# Tuning a minibinder against a bacterial peptidyl-prolyl cis-trans isomerase

The surface this 87-residue binder covered on the isomerase was mostly loops, plus a short helical stretch, with tyrosine, proline and methionine set among polar and acidic side chains.

Target: MFLGAVAALAASSAAAQTAAGPVKVRLDTADGPIVLELYTDKAPVTANNFLRYVDEKRFDGATFYRASKVPNAPEYGLVQGGLQNDPKRVLKPIAHEPTTKTGLSHVNGAISMGRTDPGTATSDFFICVGDMTYMDADPKQPGDNLGFATFGKVVDGMDTVKKILAAPTSPTAGEGVMKGEMLAKPVRIITARRETP

Starting binder: MARRRRFDFDLEEVLEFYEELLEEIAKELGLEDLLEKREELVEKVLEEAEDEPDFDFREMLSGSSDILVKFYNIVMKVLRNNFGYRI

In silico complex, binder last:
């Protein structure tokens, strides 16, 4: 009895993997949930780094610790969270994926990586409220023109993000560009988990 | 003096309005020392704004939050690209 069904199984497996949708992550925070959709196809280095923090539960007990408001338009800005570069808790830095490479932009609800120099991003991320396109790469300009590495978007829970943005800040806390933008009461990230279909 | 302008406003009035708003942004960012270069800063902001496809200076006079966010983006691009500001 001759059975030749093995080739059909291999073909169907390959097709199924290439059709997989974007990865979703749920952040359960003290202020409510935030659901992210991560662009593992467009920003694989950055998105997979974030997923490693999720899968290893490294964001459990982290915080949103910074709210930066647009002057005279305080309902717009960004919220920042993560491990605050705690060397005991962060993974190795990742290669920078500029928006000119990924085709993404810092539009309303975009999630992106905090960094100092390109290639220094680890755990710290921010979420845009409103279009913050000044953070996109601009290779025609001098200086550090590589922007920030956005890698996903909020698909549910923008009301939670806006609540964090509106929370009181300490006028004297923070260093450099973050002075006066540190949340008086950091918002705890209770869990960060992949959201299954 | 019969000069045709692209915008129905006086350049001096625009500069005064933008200088006041730029001073407020610089103060909130802790960049008051950049105001020693205010003429260069204003010039670069105006140049960037002219290249922005959906920005109209006249809408700034409305004071709406949506237009202020667009202006903020222009200022931050100029600070980053022309004045070495690190965001």
């Amino acid at each position: 009895m001759f059975l030749g069904a093995v080739a059909a199984l291999a073909a169907s497996s390959a097709a199924a993997q290439t059709a997989a949708g974007p990865v979703k992550v749920r952040l359960d925070t003290a202020d409510g949930p935030i659901v992210l959709e991560l662009y593992t196809d467009k920003a694989p280095v950055t998105a997979n780094n974030f997923l490693r923090y999720v899968d290893e539960k490294r964001f459990d007990g982290a915080t949103f610790y910074r709210a930066s408001k647009v002057p005279n338009a305080p309902e717009y800005g960004l919220v920042q969270g993560g491990l605050q570069n705690d060397p005991k808790r962060v993974l190795k830095p990742i290669a920078h994926e500029p928006t000119t490479k990924t085709g993404l932009s810092h539009v309303n609800g975009a999630i992106s990586m905090g960094r100092t120099d390109p290639g220094t991003a680890t755990s710290d991320f921010f979420i845009c409220v409103g279009d913050m396109t000044y953070m996109d790469a601009d290779p025609k300009q001098p200086g550090d023109n590589l922007g920030f590495a956005t890698f996903g978007k909020v698909v549910d829970g923008m009301d939670t993000v806006k609540k964090i943005l509106a929370a009181p800040t300490s006028p004297t806390a923070g260093e450099g560009v973050m002075k006066g933008e540190m949340l008086a009461k950091p918002v705890r990230i209770i869990t960060a988990r992949r959201e299954t279909p | 003096m019969a000069r045709r302008r692209r915008f129905d406003f006086d350049l001096e009035e625009v500069l005064e309005f933008y200088e006041e708003l730029l001073e407020e942004i610089a103060k909130e960012l802790g960049l008051e020392d950049l105001l020693e270069k205010r003429e260069e800063l204003v010039e670069k902001v105006l140049e960037e704004a002219e290249d922005e496809p959906d920005f109209d200076f006249r809408e700034m006079l409305s004071g709406s939050s949506d237009i202020l966010v667009k202006f903020y983006n222009i200022v931050m691009k100029v600070l980053r690209n022309n004045f070495g500001y690190r965001i």

All structures and binding changes here were computed, not measured. Each variant was built on, and compared with, the best design so far, called the template. Names such as Y134 mean target residues unless marked otherwise; "position" always means the binder.

## The Y134 backbone and the P71 loop

The first variant swapped E to I at position 28, which had rested on P71, and N to Y at position 73, which had hydrogen-bonded to the backbone of D131, T133 and Y134. This binder was predicted to bind far more weakly than the template. The pose shifted, isoleucine met V177, and tyrosine kept only the D131 bond. A bulky ring probably could not replace a small amide that both donates and accepts hydrogen bonds.

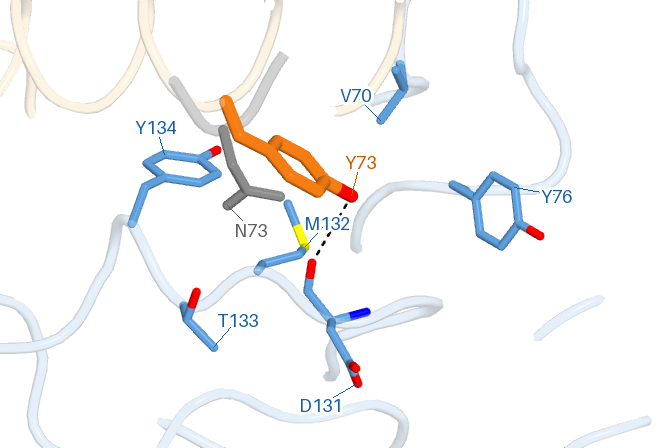
N to Y at position 73 beside D131, T133 and Y134, with the old side chain gray, the new orange and target residues blue. These views use one predicted model apiece and draw its polar contacts as dashes; a bond that most other predictions lack is treated as absent in the text.

Next came E to W at position 24, S to D at 65, V to M at 69 and R to K at 80, whose partners had included N72, E75, Y76 and the Y134 backbone, respectively. Scoring suggested poorer binding. Methionine reached more residues, but aspartate faced the negative E75, a plausible repulsion, and positions 24 and 80 lost their hydrogen bonds.

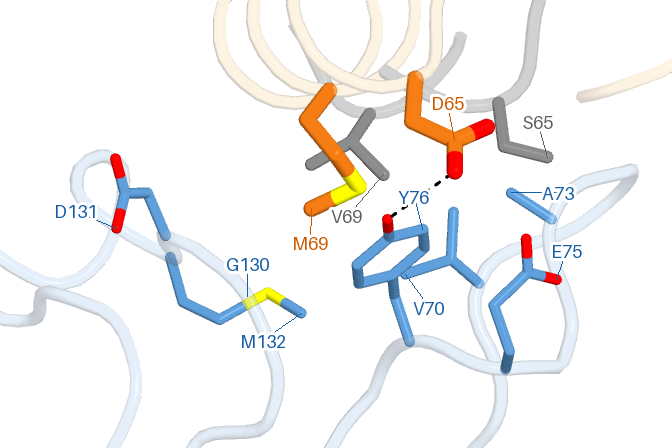
V to M at position 69 and S to D at 65, with E75, Y76 and M132.

Another variant combined L to Y at position 68 (on N72), Y to T at 72 (on V70, P71 and Y134), K to I at 77 (on Y134) and R to E at 86 (salt-bridged to D117). These swaps greatly weakened predicted binding. Threonine only grazed V70 and P71, probably too small to replace the ring, and the salt bridge disappeared.

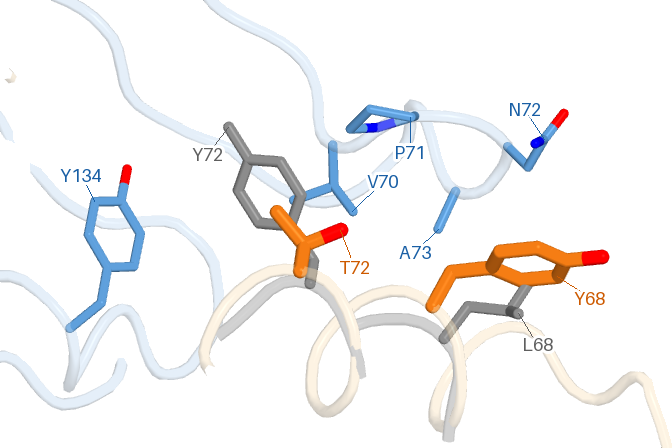
L to Y at position 68 and Y to T at 72, with P71, N72 and Y134.

## Along the binder's fourth helix

S to V at position 64, which had lacked a steady contact, accompanied N to H at 73 and K to R at 77, both on Y134, and R to Y at 86, by D117. This binder was expected to bind far more weakly. No reliable pose emerged to explain why.

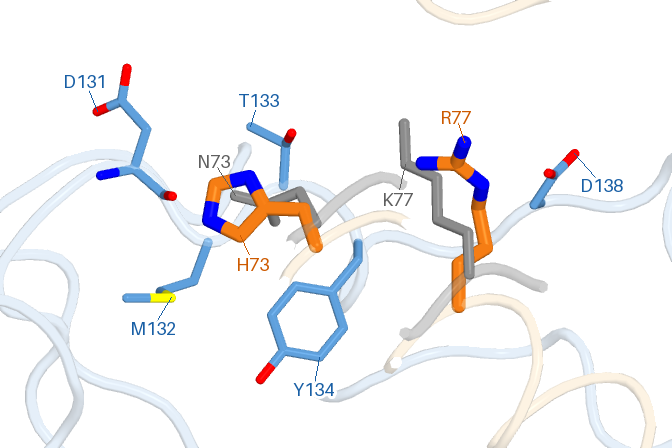
N to H at position 73 and K to R at 77, with T133, Y134 and D138.

The next swaps were S to P at position 65 (bonded to E75), L to H at 68 (on N72), M to H at 76 (on Y134) and N to F at 82 (grazing Q141). Scoring suggested much poorer binding. The placement was uncertain, though proline may have disturbed the helix.

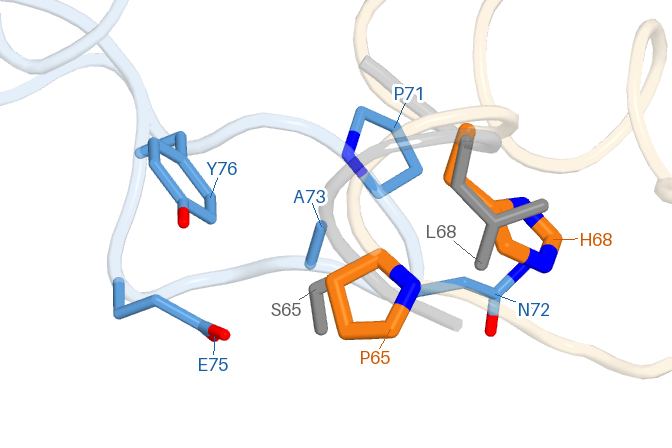
S to P at position 65 and L to H at 68, with N72, E75 and Y76.

N to H at position 73, K to R at 77 and R to Y at 86 returned at the Y134 and D117 contacts, now with E to K at 39, outside the interface. They sharply weakened predicted binding. The pose was again unresolved, pointing to the shared swaps without separating them.

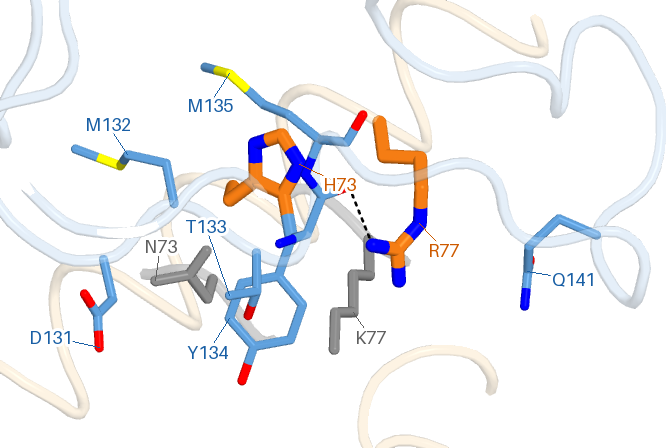
N to H at position 73 and K to R at 77, with D131, Y134 and Q141.

One variant joined E to K at position 24 (bonded to N72), N to D at 73 (on the backbone around T133), N to Y at 81 (bonded to D138) and R to Y at 86 (paired with D117). Its modelled binding was weaker than the template's. The D138 and D117 bonds vanished. Aspartate held T133 and Y134 but not D131, probably because it cannot donate a hydrogen bond.

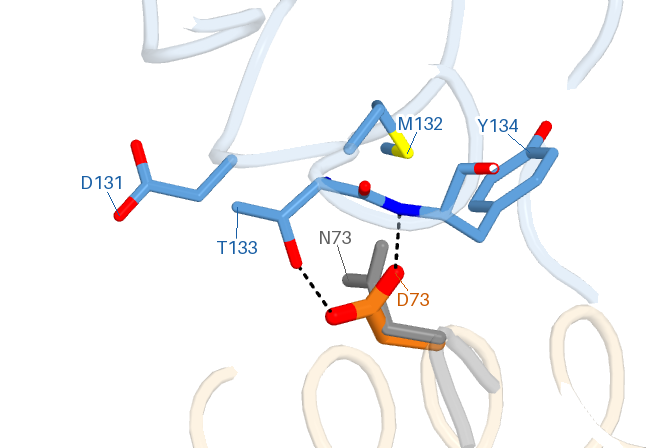
N to D at position 73, with D131, T133 and Y134.

## Around Y134, D138 and Q141

E to D at position 28, on P71, was paired with R to E at 80, which had bonded to the Y134 backbone. Scoring suggested poorer binding. Both acids made only glancing contact, perhaps because they were shorter than their predecessors.

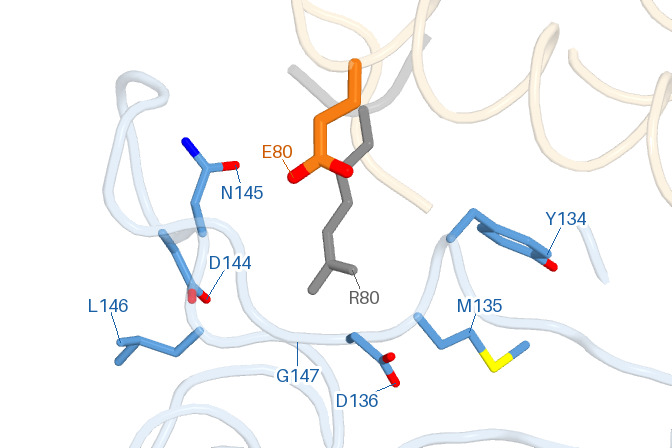
R to E at position 80, with Y134, D136 and D144.

D to N at position 66 and R to Y at 80 replaced hydrogen-bond partners of Y76 and Y134. The pair weakened predicted binding. Asparagine let go of Y76; tyrosine reached R115 and F148, while binder R86 lost T116 and D117. The gains apparently did not cover the losses.

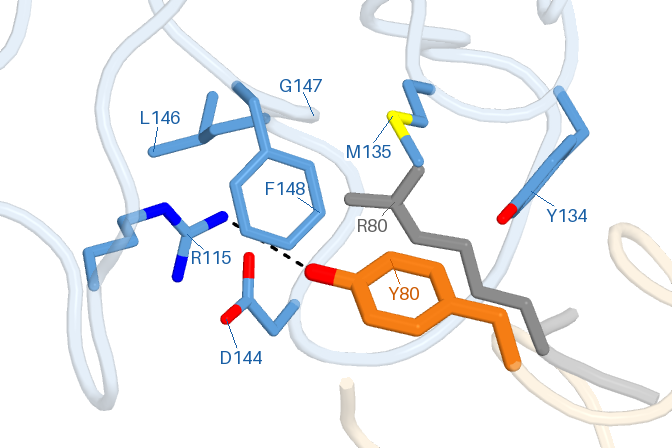
R to Y at position 80, with R115, Y134 and F148.

N to Y at both positions 73 and 81 replaced amides bonded to the backbone around T133 and to D138. This binder was predicted to bind more weakly. Both rings found packing partners but neither hydrogen-bonded, seemingly a poor trade on this polar surface.

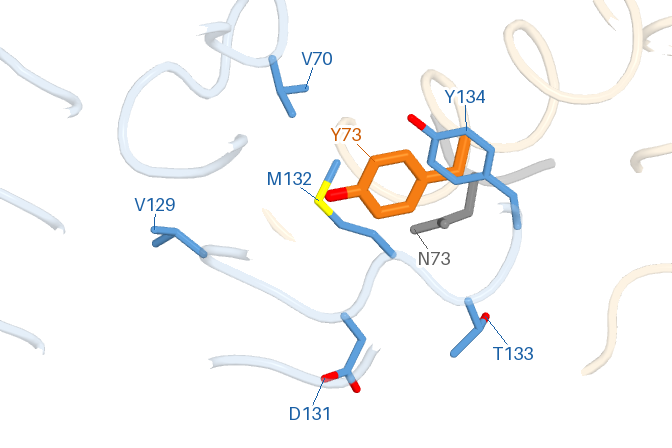
N to Y at position 73, with V70, M132 and Y134.

K to L at position 77 and R to Q at 80 changed residues touching Y134. Scoring indicated poorer binding. Both replacements merely brushed that tyrosine, which may have left it too loosely held.

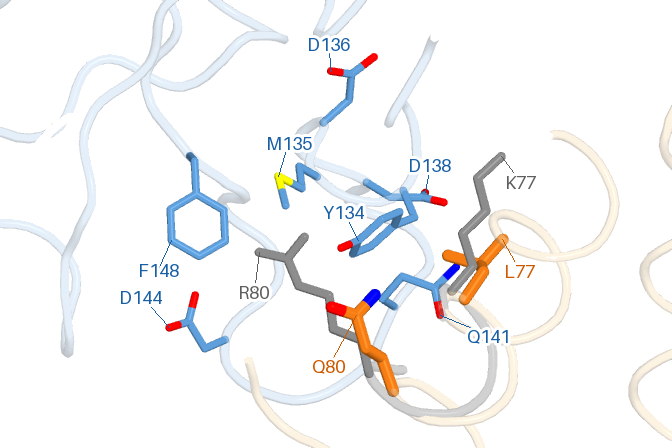
R to Q at position 80 and K to L at 77, with Y134, D138 and Q141.

N to I at position 73 and R to T at 86 altered the contacts around T133 and D117. Together they greatly weakened computed binding. Isoleucine lay against M132 and Y134, but its hydrocarbon side chain could not bond to backbone, and threonine lost the salt bridge. Either could have contributed.

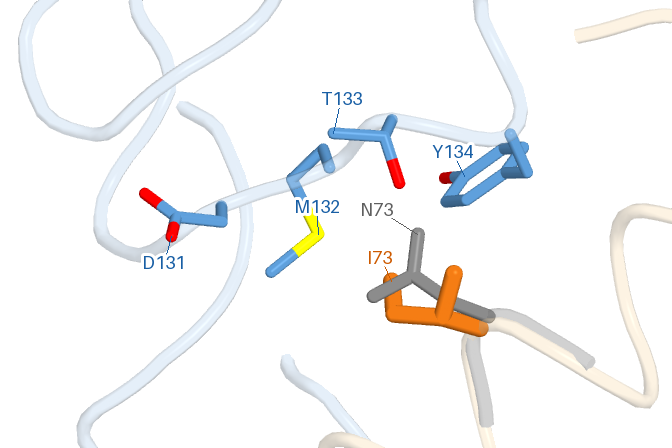
N to I at position 73, with M132, T133 and Y134.

E to H at position 28, on P71, came with N to R at 81, which had touched D138 and Q141. This binder was predicted to bind more strongly and became the template. Histidine stayed on P71, while arginine formed a salt bridge with D138 despite nearby K140. Binder R80 and Y85 also gained bonds to Q141. The charge pairing was a plausible cause, though neither swap was tested alone.

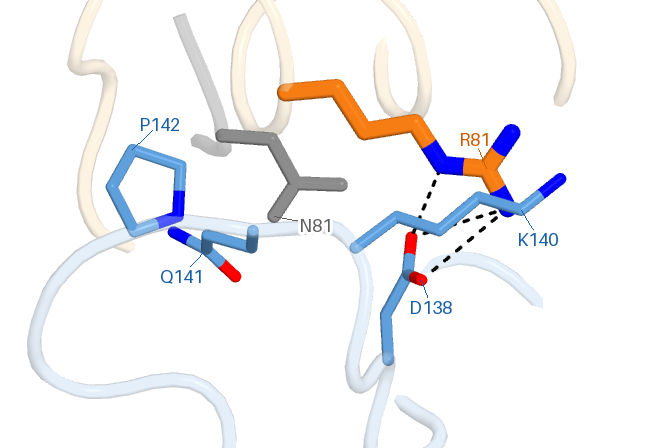
N to R at position 81, with D138, K140 and Q141.

Next were Y to M at position 18 (no steady contact), L to Q at 21 (on N72), D to E at 66 (bonded to Y76) and R to M at 80 (bonded to Y134, D136 and Q141). Scoring suggested better binding, and all four entered the template. Glutamine hydrogen-bonded to N72, glutamate kept Y76, and binder M80 lay against Y134 and Q141. Arginine's backbone bonds were thus dispensable here, perhaps offset by packing or the new N72 bond.

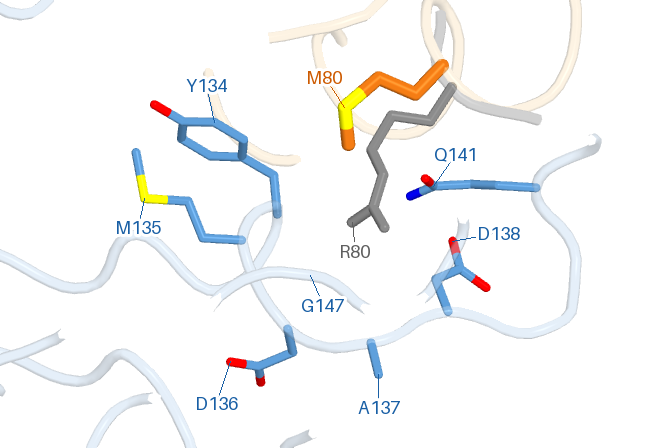
R to M at position 80, with Y134, D136 and Q141.

## The F148 patch and neighbouring contacts

A further variant carried H to V at position 28 (on P71), E to K at 66 (bonded to Y76), M to T at 80 (on Y134 and Q141) and I to M at 87 (on Y134 and F148). These left predicted binding about unchanged and were not kept. Lysine lost the Y76 bond, while threonine bonded to Q141, methionine added M135 and binder R86 regained D117, possibly balancing out.

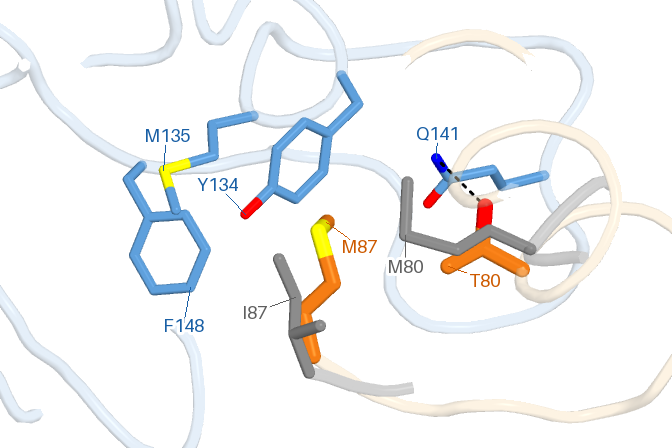
I to M at position 87 and M to T at 80, with M135, Q141 and F148.

I to L at position 25 and H to D at 28, both on P71, joined E to D at 66 (bonded to Y76) and I to H at 87 (on Y134 and F148). This binder was expected to bind more weakly. Those contacts all persisted and so explained little, although polar histidine may have suited the greasy patch less well.

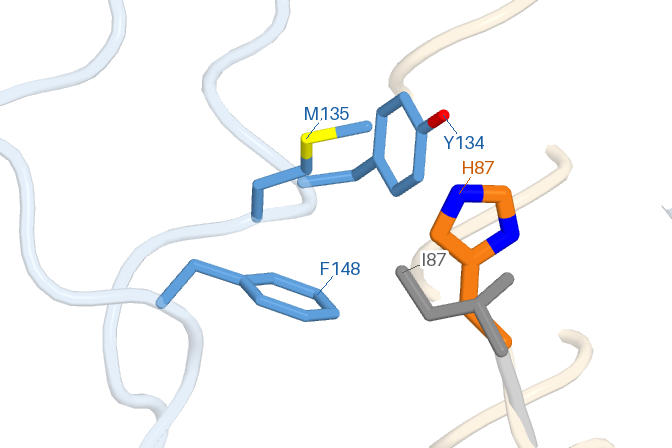
I to H at position 87, with Y134, M135 and F148.

R to F at position 86, which had grazed D144, accompanied I to L at 87, on Y134 and F148. Scoring suggested poorer binding. Phenylalanine only skimmed V177, leucine traded Y134 for M135, and binder N73 lost a bond to T133. Looser contact around Y134 may have been responsible.

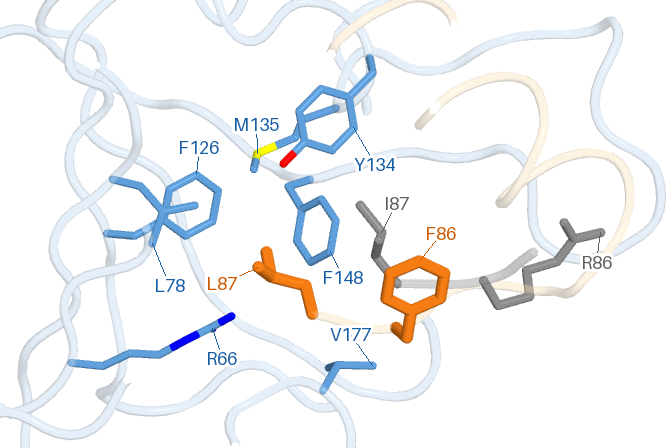
I to L at position 87 and R to F at 86, with Y134, F148 and V177.

S to N at position 65 (bonded to E75) and L to Q at 68 (on N72) came with Y to L at 72 and N to Y at 73, both touching Y134. The set severely weakened predicted binding. No dependable pose remained, but removing both the ring at 72 and the amide at 73 was a likely cause.

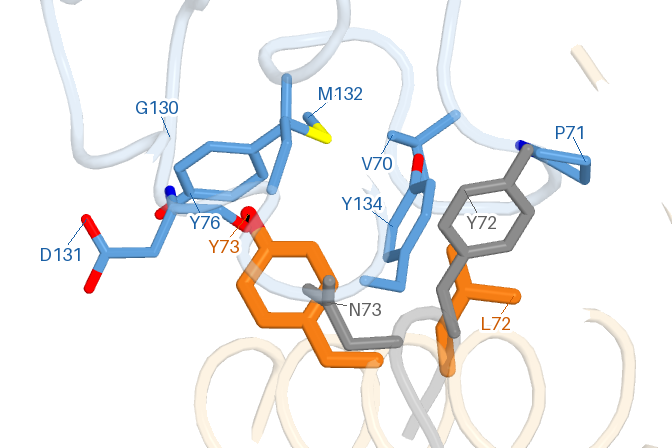
N to Y at position 73 and Y to L at 72, with V70, M132 and Y134.

## The interface as a whole

The best design, predicted to bind far better than the start, carried binder residues M18, Q21, H28, E66, M80 and R81.

Final binder: MARRRRFDFDLEEVLEFMEEQLEEIAKHLGLEDLLEKREELVEKVLEEAEDEPDFDFREMLSGSSEILVKFYNIVMKVLMRNFGYRI

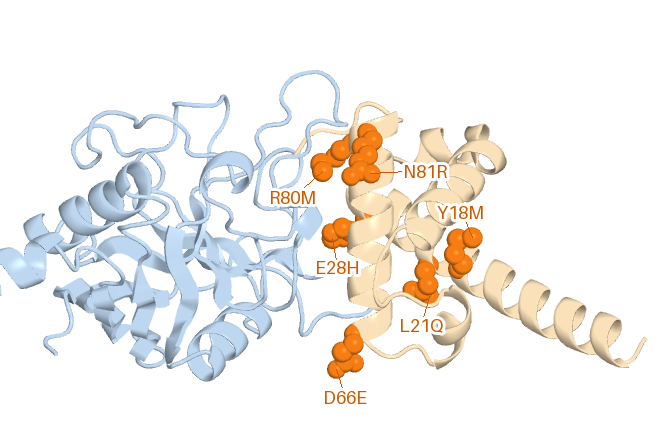
The final complex, target pale blue and binder pale orange, with side chains that differ from the start as orange spheres.

The predictions favored a binder that surrounded Y134. The clearest preference was asparagine at position 73, bonding to the target backbone: every variant replacing it fared worse, though always alongside other swaps. Around it sat an aromatic ring at 72, methionines at 76 and 80, lysine at 77 and a hydrophobic residue at 87 reaching both Y134 and F148.

At the edges, the models favored arginine at position 81 facing D138, hydrogen-bonding side chains at 21, 65 and 66 for N72, E75 and Y76, and nonpolar packing at 25, 68 and 69. Position 28 appeared more tolerant. With the caution that all swaps came in groups, the predictions argued against rings, hydrocarbons or an acid at 73, a smaller residue at 72, an acid or proline at 65, and side chains at 80 that barely reached the target.